The target was the bacterial PTS system fructose-specific EIIABC component.

Target sequence: MRIIDLLDERAIDLELKSMTKADVIRELAGLLEKAEKLNSIEDFLEAVFKREKHSTTGIGYSIAIPHGKSRGVKHPAIAFGRSLEGIDFDSLDGKKAKLFFMIGVPEESHNEHLKVLSRLSRMLIHDDVRTELMKADSKKQVMEVIRKRDS

Starting minibinder: MTVEEIKRKFEAIGARNPDFDASDEDKRELQRLADEHFDDLEDPEDVFELMVMYSDLYGGGAREIVRRLMRKYEEQ

Modelled complex:
């Protein structure tokens, strides 16, 4: 399961408008809805907020990976969002998050989100990958970076 | 134990704790795996991957361990 196979170009936003953690989660879920990956954005958001309340998904290095398992998700999918100024996401390293990968998986999934987290982590630890994502000028450039660097 | 064996153990814990609230027994297992193996990891990809999985599975109690591992490998 490659990251590129889960990421629809319609679910990419290079300039998130949100200023708060809760609002960016809603904005990212809206991208999945726009890409037609959700049966119910309300059910999906409930799952994402429940997961996030348990512990932050701001994992450091300006990365956040909000995610949820929900009947409101049709198929495993990822939304990508970028905040150029950064958002306080209560990240583990105490810094703002700028690169967001929201993961949605259907209720019947067992460990598909962990597999996605695993692949994202191996790619995103590399500073040049994060820099290329911050500098990308188009949704297609985002897709190209991910396709080349997803191991 | 290999990184792949640790990952499989993490995946099994995830499968039996679908609400992100691992049982006390599974939290103890996560802690043992971290204590026994995380300081010996050398590949930054392995370190970050396992750290992220651990944080996802352990929840709110993971912050100090995760920060320690991030500092250790950033200083190399």
């Amino acid at each position: 399961m490659r990251i590129i196979d889960l990421l629809d170009e319609r679910a990419i936003d290079l300039e998130l408008k949100s200023m708060t953690k809760a609002d960016v989660i809603r904005e990212l879920a809206g991208l999945l809805e726009k890409a037609e990956k959700l049966n119910s954005i309300e059910d999906f958001l409930e799952a994402v907020f429940k997961r996030e309340k348990h512990s932050t998904t701001g994992i450091g290095y300006s990365i956040a990976i909000p995610h949820g398992k929900s009947r409101g998700v049709k198929h495993p999918a990822i939304a990508f969002g970028r905040s150029l100024e950064g958002i306080d996401f209560d990240s583990l390293d105490g810094k703002k998050a700028k690169l967001f990968f929201m993961i949605g998986v259907p209720e019947e999934s067992h460990n598909e989100h962990l597999k996605v987290l695993s692949r994202l982590s191996r790619m995103l630890i590399h500073d040049d990958v994060r820099t290329e994502l911050m500098k990308a000028d188009s949704k297609k450039q985002v897709m190209e970076v991910i396709r080349k660097r997803d191991s | 134990m290999t990184v792949e064996e640790i990952k499989r153990k993490f995946e099994a814990i995830g499968a039996r704790n679908p609400d992100f609230d691992a049982s006390d027994e599974d939290k103890r297992e996560l802690q043992r795996l971290a204590d026994e193996h995380f300081d010996d990891l050398e590949d930054p990809e392995d370190v970050f991957e396992l750290m992220v999985m651990y944080s996802d599975l352990y929840g709110g109690g993971a912050r100090e361990i995760v920060r320690r591992l991030m500092r250790k490998y950033e200083e190399q």

All structures and outcomes here were computed predictions, not laboratory measurements.

Round 1 combined p.Ala15Ile, p.Asp56Ser, p.Arg63Met and p.Arg67Met. Asp56 had salt-bridged target Arg51 and hydrogen-bonded target His67 and His113, while Ala15, Arg63 and Arg67 made polar contacts with target Asn111, Asp90 and Leu92, respectively. The set was predicted to be unfavorable for binding. Ser56 managed only a backbone hydrogen bond, and both methionines simply rested against target Leu92. Losing two salt bridges probably contributed.

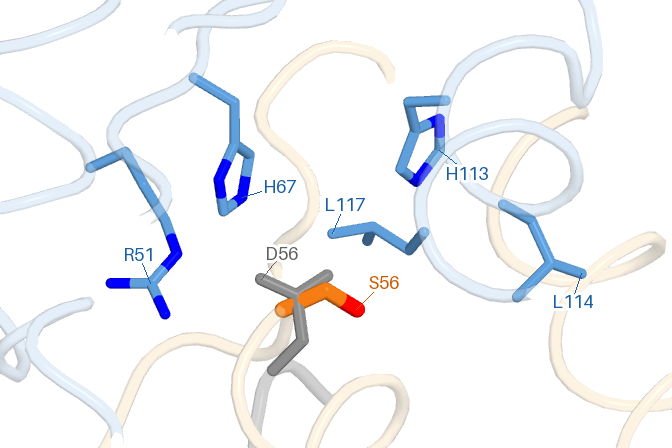
The p.Asp56Ser site, with the old side chain gray, the new one orange, and target Arg51, His67 and His113 blue. Here and below, any dashes link polar atoms that lie close in one sampled model; the description keeps to bonds found in a majority of the models.

Round 2 tried p.Asp56Glu alone, lengthening the acid beside target Arg51. Judged against the reference, still the starting design, it conferred no real change in predicted binding. Glutamate kept the salt bridge and both histidine hydrogen bonds and also reached target Leu114, suggesting room for either acid.

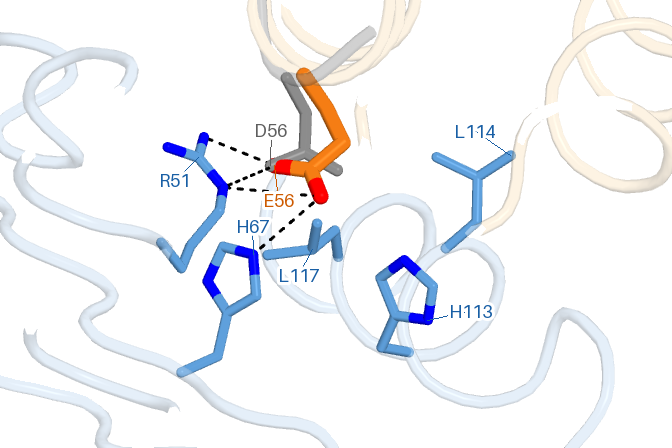
The p.Asp56Glu mutation among target Arg51, His67, His113 and Leu114.

Round 3 brought p.Phe20Leu, p.Val52Ile, p.Gly60Pro and p.Met70Arg. Phe20 had touched target Arg51, His67 and His113, Val52 target Ile59 and Ser121, and Met70 target Tyr61 and Asp93; Gly60 made little contact. The mutant's predicted binding was diminished. Leu20 lost both histidines, although Ile52 added target Leu117 and Arg70 salt-bridged target Asp93. Proline may have strained the binder's loop, but no single cause was isolated.

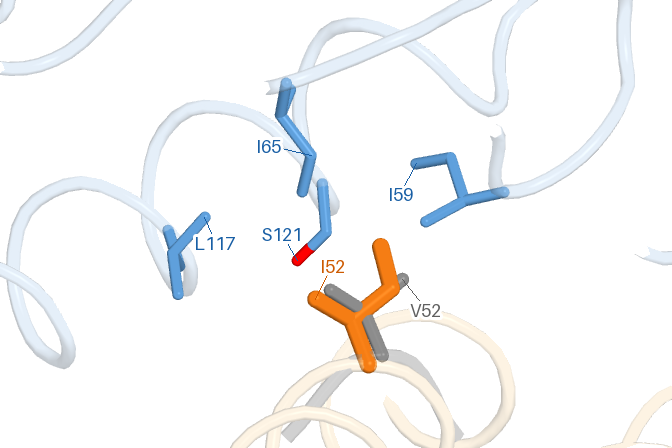
The p.Val52Ile mutation beside target Ile59, Leu117 and Ser121.

Round 4 introduced p.Phe20Tyr, p.Phe48Leu, p.Val52Ala and p.Glu74Tyr. Phe48, one turn from Val52 on the binder's third helix, had covered target Ile59, Tyr61, Ile63, Ser121 and Ile125. My read of the prediction: probably a large loss in affinity. Leu48 no longer reached target Ile63, and Ala52 left target Ile59. Both new tyrosines found contacts, but thinner packing on this greasy patch may have outweighed them.

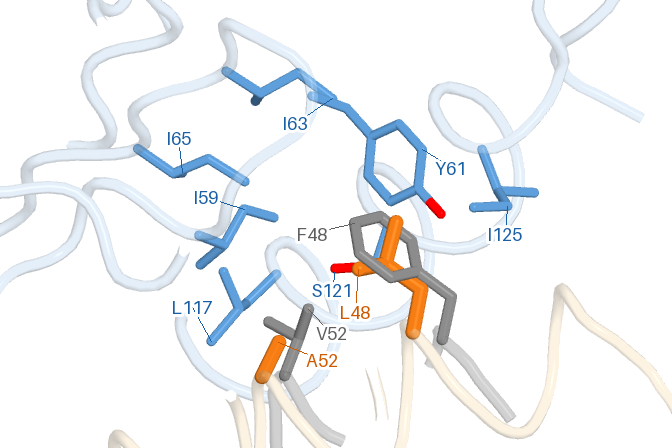
The p.Phe48Leu and p.Val52Ala mutations facing target Ile59, Tyr61, Ile63 and Ile125.

Round 5 changed the binder with p.Asp46Gln, p.Phe48Thr, p.Asp56Ser and p.Arg67Trp. The old residues had engaged the target's Arg122, hydrophobic patch, Arg51 and Leu92, respectively. The computed outcome for binding was a steep decline. The binder could not be placed reliably, so its new contacts were unknown, though removing two acids and a large ring was a plausible cause.

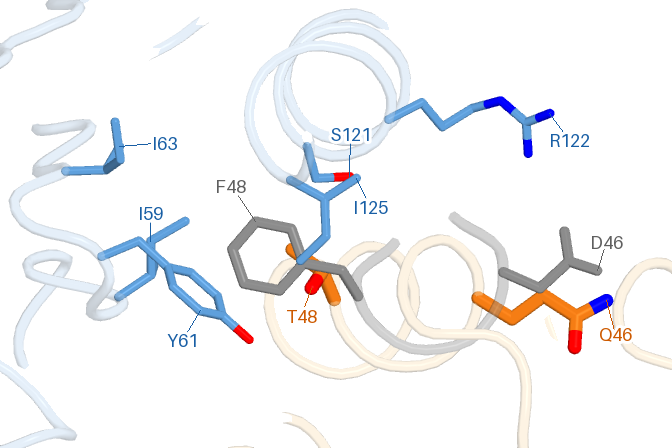
The p.Phe48Thr and p.Asp46Gln sites with target Tyr61, Arg122 and Ile125.

Round 6 combined p.Lys7Arg, p.Ala15Glu, p.Phe20Leu and p.Leu50Ile. Only Ala15, at target Asn111, and Phe20, at target Arg51 and the histidines, had made appreciable contact. The set was predicted to be neutral for binding. Leu20 settled against target Lys50, Arg51 and His54, and binder Asp21 hydrogen-bonded that histidine, while Arg7 approached the like-charged target Arg122. Small gains and costs may have cancelled.

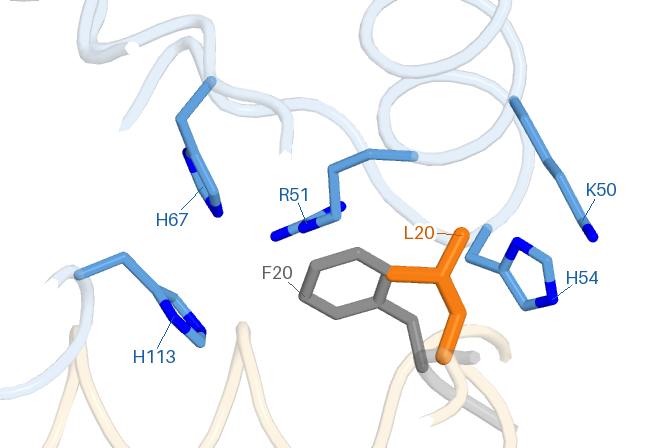
The p.Phe20Leu mutation near target Lys50, Arg51 and His54.

Round 7 tested p.Met53Leu on the third helix, where methionine had only grazed target Ser118. Compared with the reference, it conferred improved predicted binding. Leu53 nestled against target Leu114, suggesting that a branched hydrophobic side chain fitted this spot better. This design became the reference.

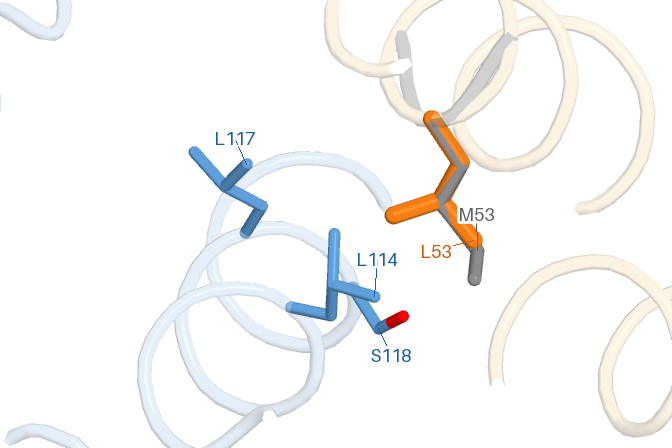
The p.Met53Leu mutation beside target Leu114, Leu117 and Ser118.

Round 8 added p.Asp56Glu to that design, again replacing the partner of target Arg51, His67 and His113. The mutant's modelled binding was preserved, and the reference stayed. Glu56 retained the polar bonds and packed more broadly, but binder Phe20 and Tyr73 each lost contact nearby or elsewhere, perhaps offsetting any benefit.

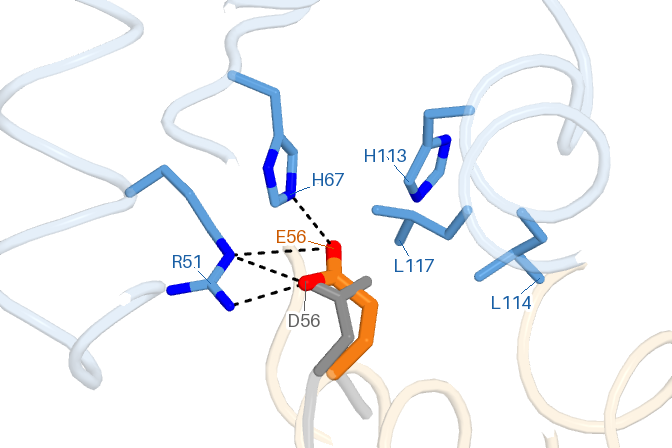
The p.Asp56Glu site with target Arg51, His67, His113 and Leu117.

Round 9 applied p.Phe20Gly, p.Leu53Met, p.Asp56Glu and p.Tyr58Lys. Phe20 and Asp56 had shared the site around target Arg51, Leu53 had touched target Leu114, and Tyr58 had no consistent partner. I read the prediction as a probable large drop in affinity. Gly20 and Met53 made no lasting contact, although Lys58 found target His54. Undoing the helpful leucine and stripping the loop of its ring likely both hurt.

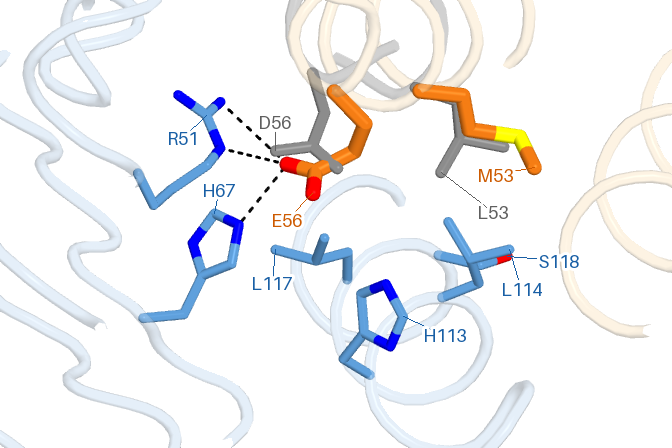
The p.Asp56Glu and p.Leu53Met mutations near target Arg51, His67 and Leu114.

Round 10 made the mutations p.Ala15Glu, p.Ser55Asn, p.Asp56Glu and p.Tyr73Leu. Binder Ser55 had only brushed target Ser55 and Leu92, while Tyr73 lay against target Tyr61 and Ile125. The predicted outcome for binding was an improvement, and all four were carried forward. Asn55 formed a backbone hydrogen bond with target Ser55, bonded to the backbone of target Thr56 and leaned on target Leu92. Leu73 kept the tyrosine's partners. Asparagine's longer polar reach was an appealing explanation, though it was not tested alone.

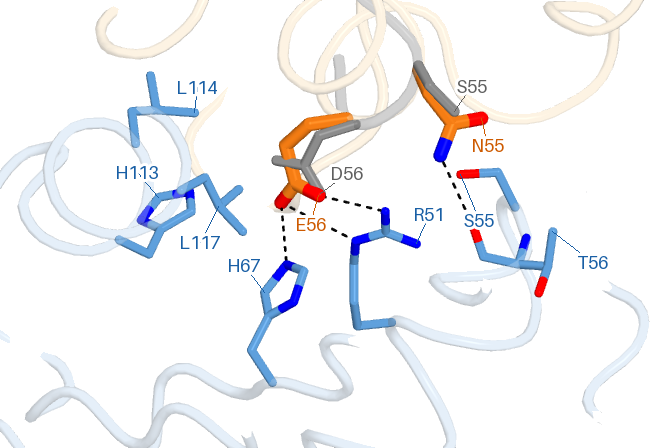
The p.Asp56Glu and p.Ser55Asn mutations beside target Arg51, Ser55, Thr56 and His67.

Round 11 used p.Phe48Ala to remove the ring spanning the target's hydrophobic patch. It was computed to be unfavorable for binding. Alanine still touched target Ser121 and Ile125 but lost target Ile59, Tyr61 and Ile63. As a lone mutation, it pointed directly to the value of covering that surface.

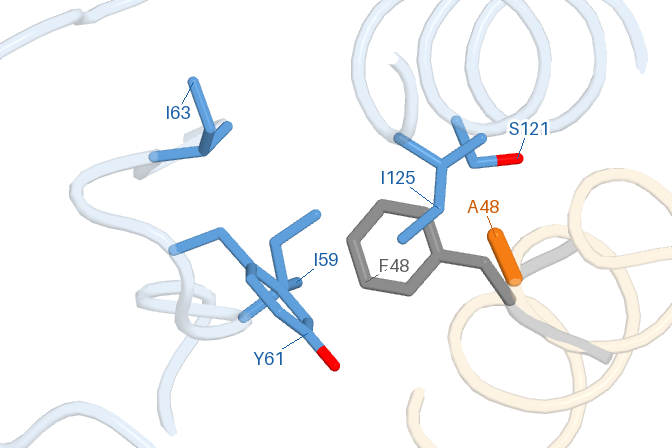
The p.Phe48Ala mutation facing target Ile59, Tyr61, Ile63 and Ile125.

Round 12 isolated p.Phe20Leu, whose ring had been touching target Arg51 and His113. Against the reference, it conferred essentially no change in expected binding. Leucine lay along target Lys50, Arg51 and His54, so this loop position apparently did not require an aromatic.

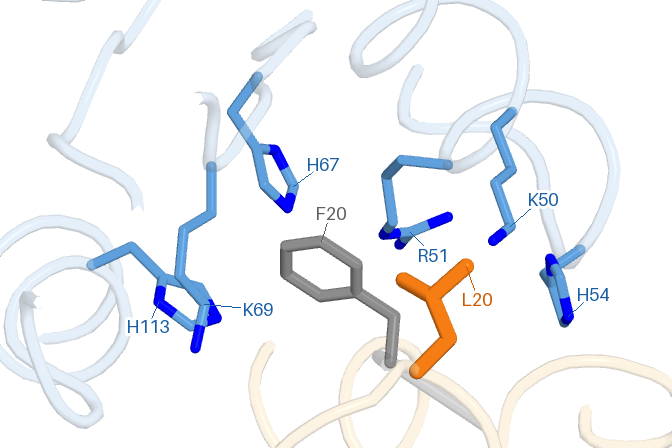
The p.Phe20Leu site with target Lys50, Arg51, His54 and His113.

Round 13 brought p.Asp21Thr, p.Glu45Tyr, p.Met51Leu and p.Glu56Asn. Glu45 and Glu56 had salt-bridged target Arg122 and Arg51, while Asp21 and Met51 touched target His54 and Ile59. Predicted binding of the mutant was greatly diminished. Tyr45 and Asn56 still made hydrogen bonds, but both salt bridges vanished, and Thr21 lost its partner. Neutral groups were probably poor substitutes for acids beside these arginines.

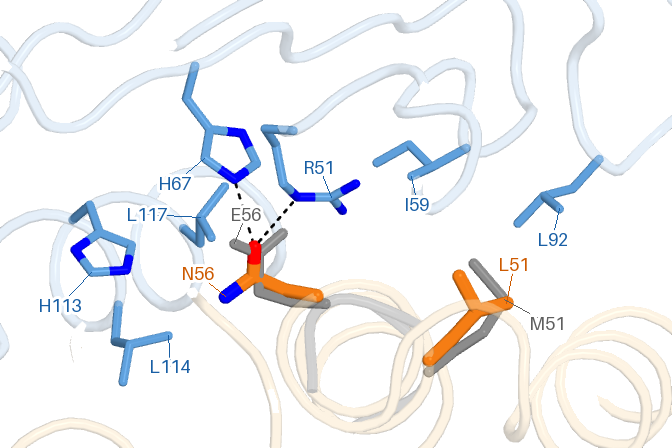
The p.Glu56Asn and p.Met51Leu mutations near target Arg51, Ile59 and His67.

Round 14 introduced p.Val3Pro, p.Leu33Ile, p.Pro44Lys and p.Glu64Pro. Pro44 had skimmed target Ile125, and the others had no regular target contact. My read of this prediction: probably a gain in affinity, and the design became the reference. Lys44 lay against target Ile125, presumably through its hydrocarbon stem, and binder Met70 regained target Asp93. The other three stayed off the interface, so contacts explained the result only partly.

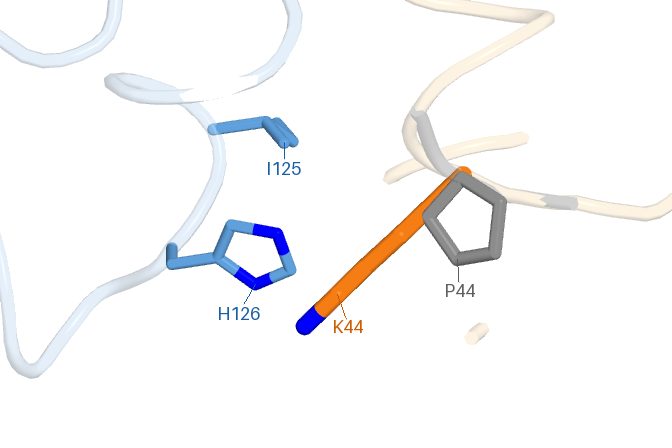
The p.Pro44Lys mutation beside target Ile125 and His126.

Round 15 altered the binder with p.Glu11Lys, p.Phe48His, p.Leu57Pro and p.Leu73Arg. Phe48 and Leu73 had shared the hydrophobic patch, while Glu11 and Leu57 contacted target Asn111 and Leu114. The modelled outcome for binding was a sharp decline. His48 lost target Ile59, Tyr61 and Ile63, and Pro57 left target Leu114. Poorer hydrophobic coverage and a proline in the third helix probably outweighed new hydrogen bonds from Lys11 and Arg73.

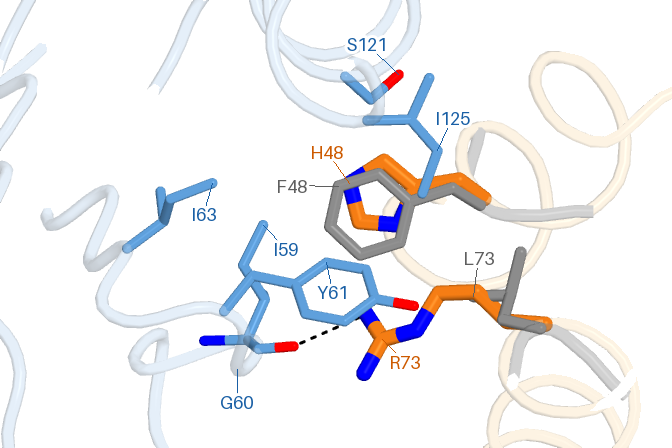
The p.Phe48His and p.Leu73Arg mutations facing target Ile59, Tyr61 and Ile125.

Round 16 tested p.Asn55His, where asparagine had contacted target Ser55, Thr56 and Leu92. It was predicted to be neutral for binding and was not kept. Histidine retained the bond to the target's Thr56 backbone and the contact with its Leu92, which may have been enough.

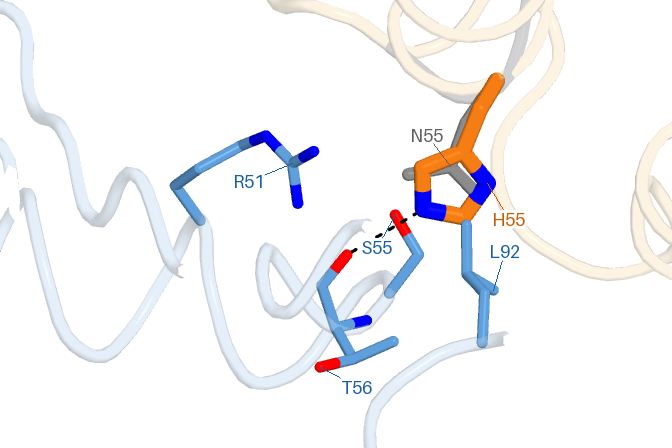
The p.Asn55His mutation beside target Ser55, Thr56 and Leu92.

The best design came from round 14 and was predicted to bind far better than the start, with a confidently modelled interface. It carried p.Val3Pro, p.Ala15Glu, p.Leu33Ile, p.Pro44Lys, p.Met53Leu, p.Ser55Asn, p.Asp56Glu, p.Glu64Pro and p.Tyr73Leu.

Final sequence: MTPEEIKRKFEAIGERNPDFDASDEDKRELQRIADEHFDDLEDKEDVFELMVLYNELYGGGARPIVRRLMRKLEEQ

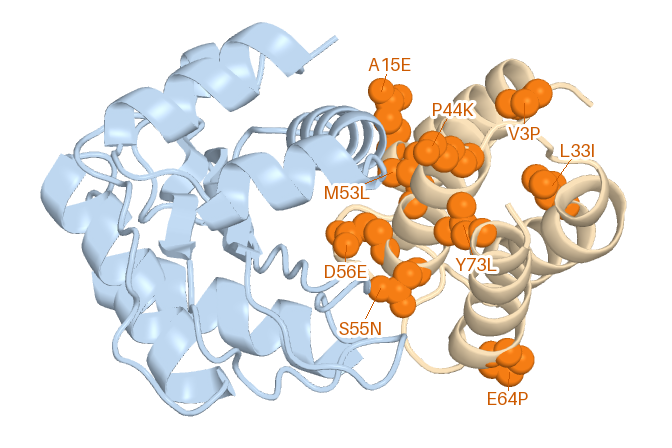
The final complex, with the target pale blue, the binder pale orange and side chains differing from the start as orange spheres.

The predictions favored a binder whose third helix offered a hydrophobic center flanked by acids. That meant phenylalanine at 48 over target Ile59, Tyr61, Ile63 and Ile125, supported by Val52, and leucines at 53 and 57 against target Leu114. Acids at 45, 46 and 49 faced target Arg122, and either aspartate or glutamate at 56 paired with target Arg51 and His67.

Around that center, asparagine or histidine at 55 reached the target backbone, and phenylalanine or leucine served at 20. On the fourth helix, Arg63 paired with target Asp90, while Met70 and Leu73 covered target Tyr61. The clearest thing to avoid was shrinking Phe48. Neutralizing the interface acids, putting glycine at 20, or placing proline at 57 or 60 also accompanied weaker predicted binding, though always alongside other mutations.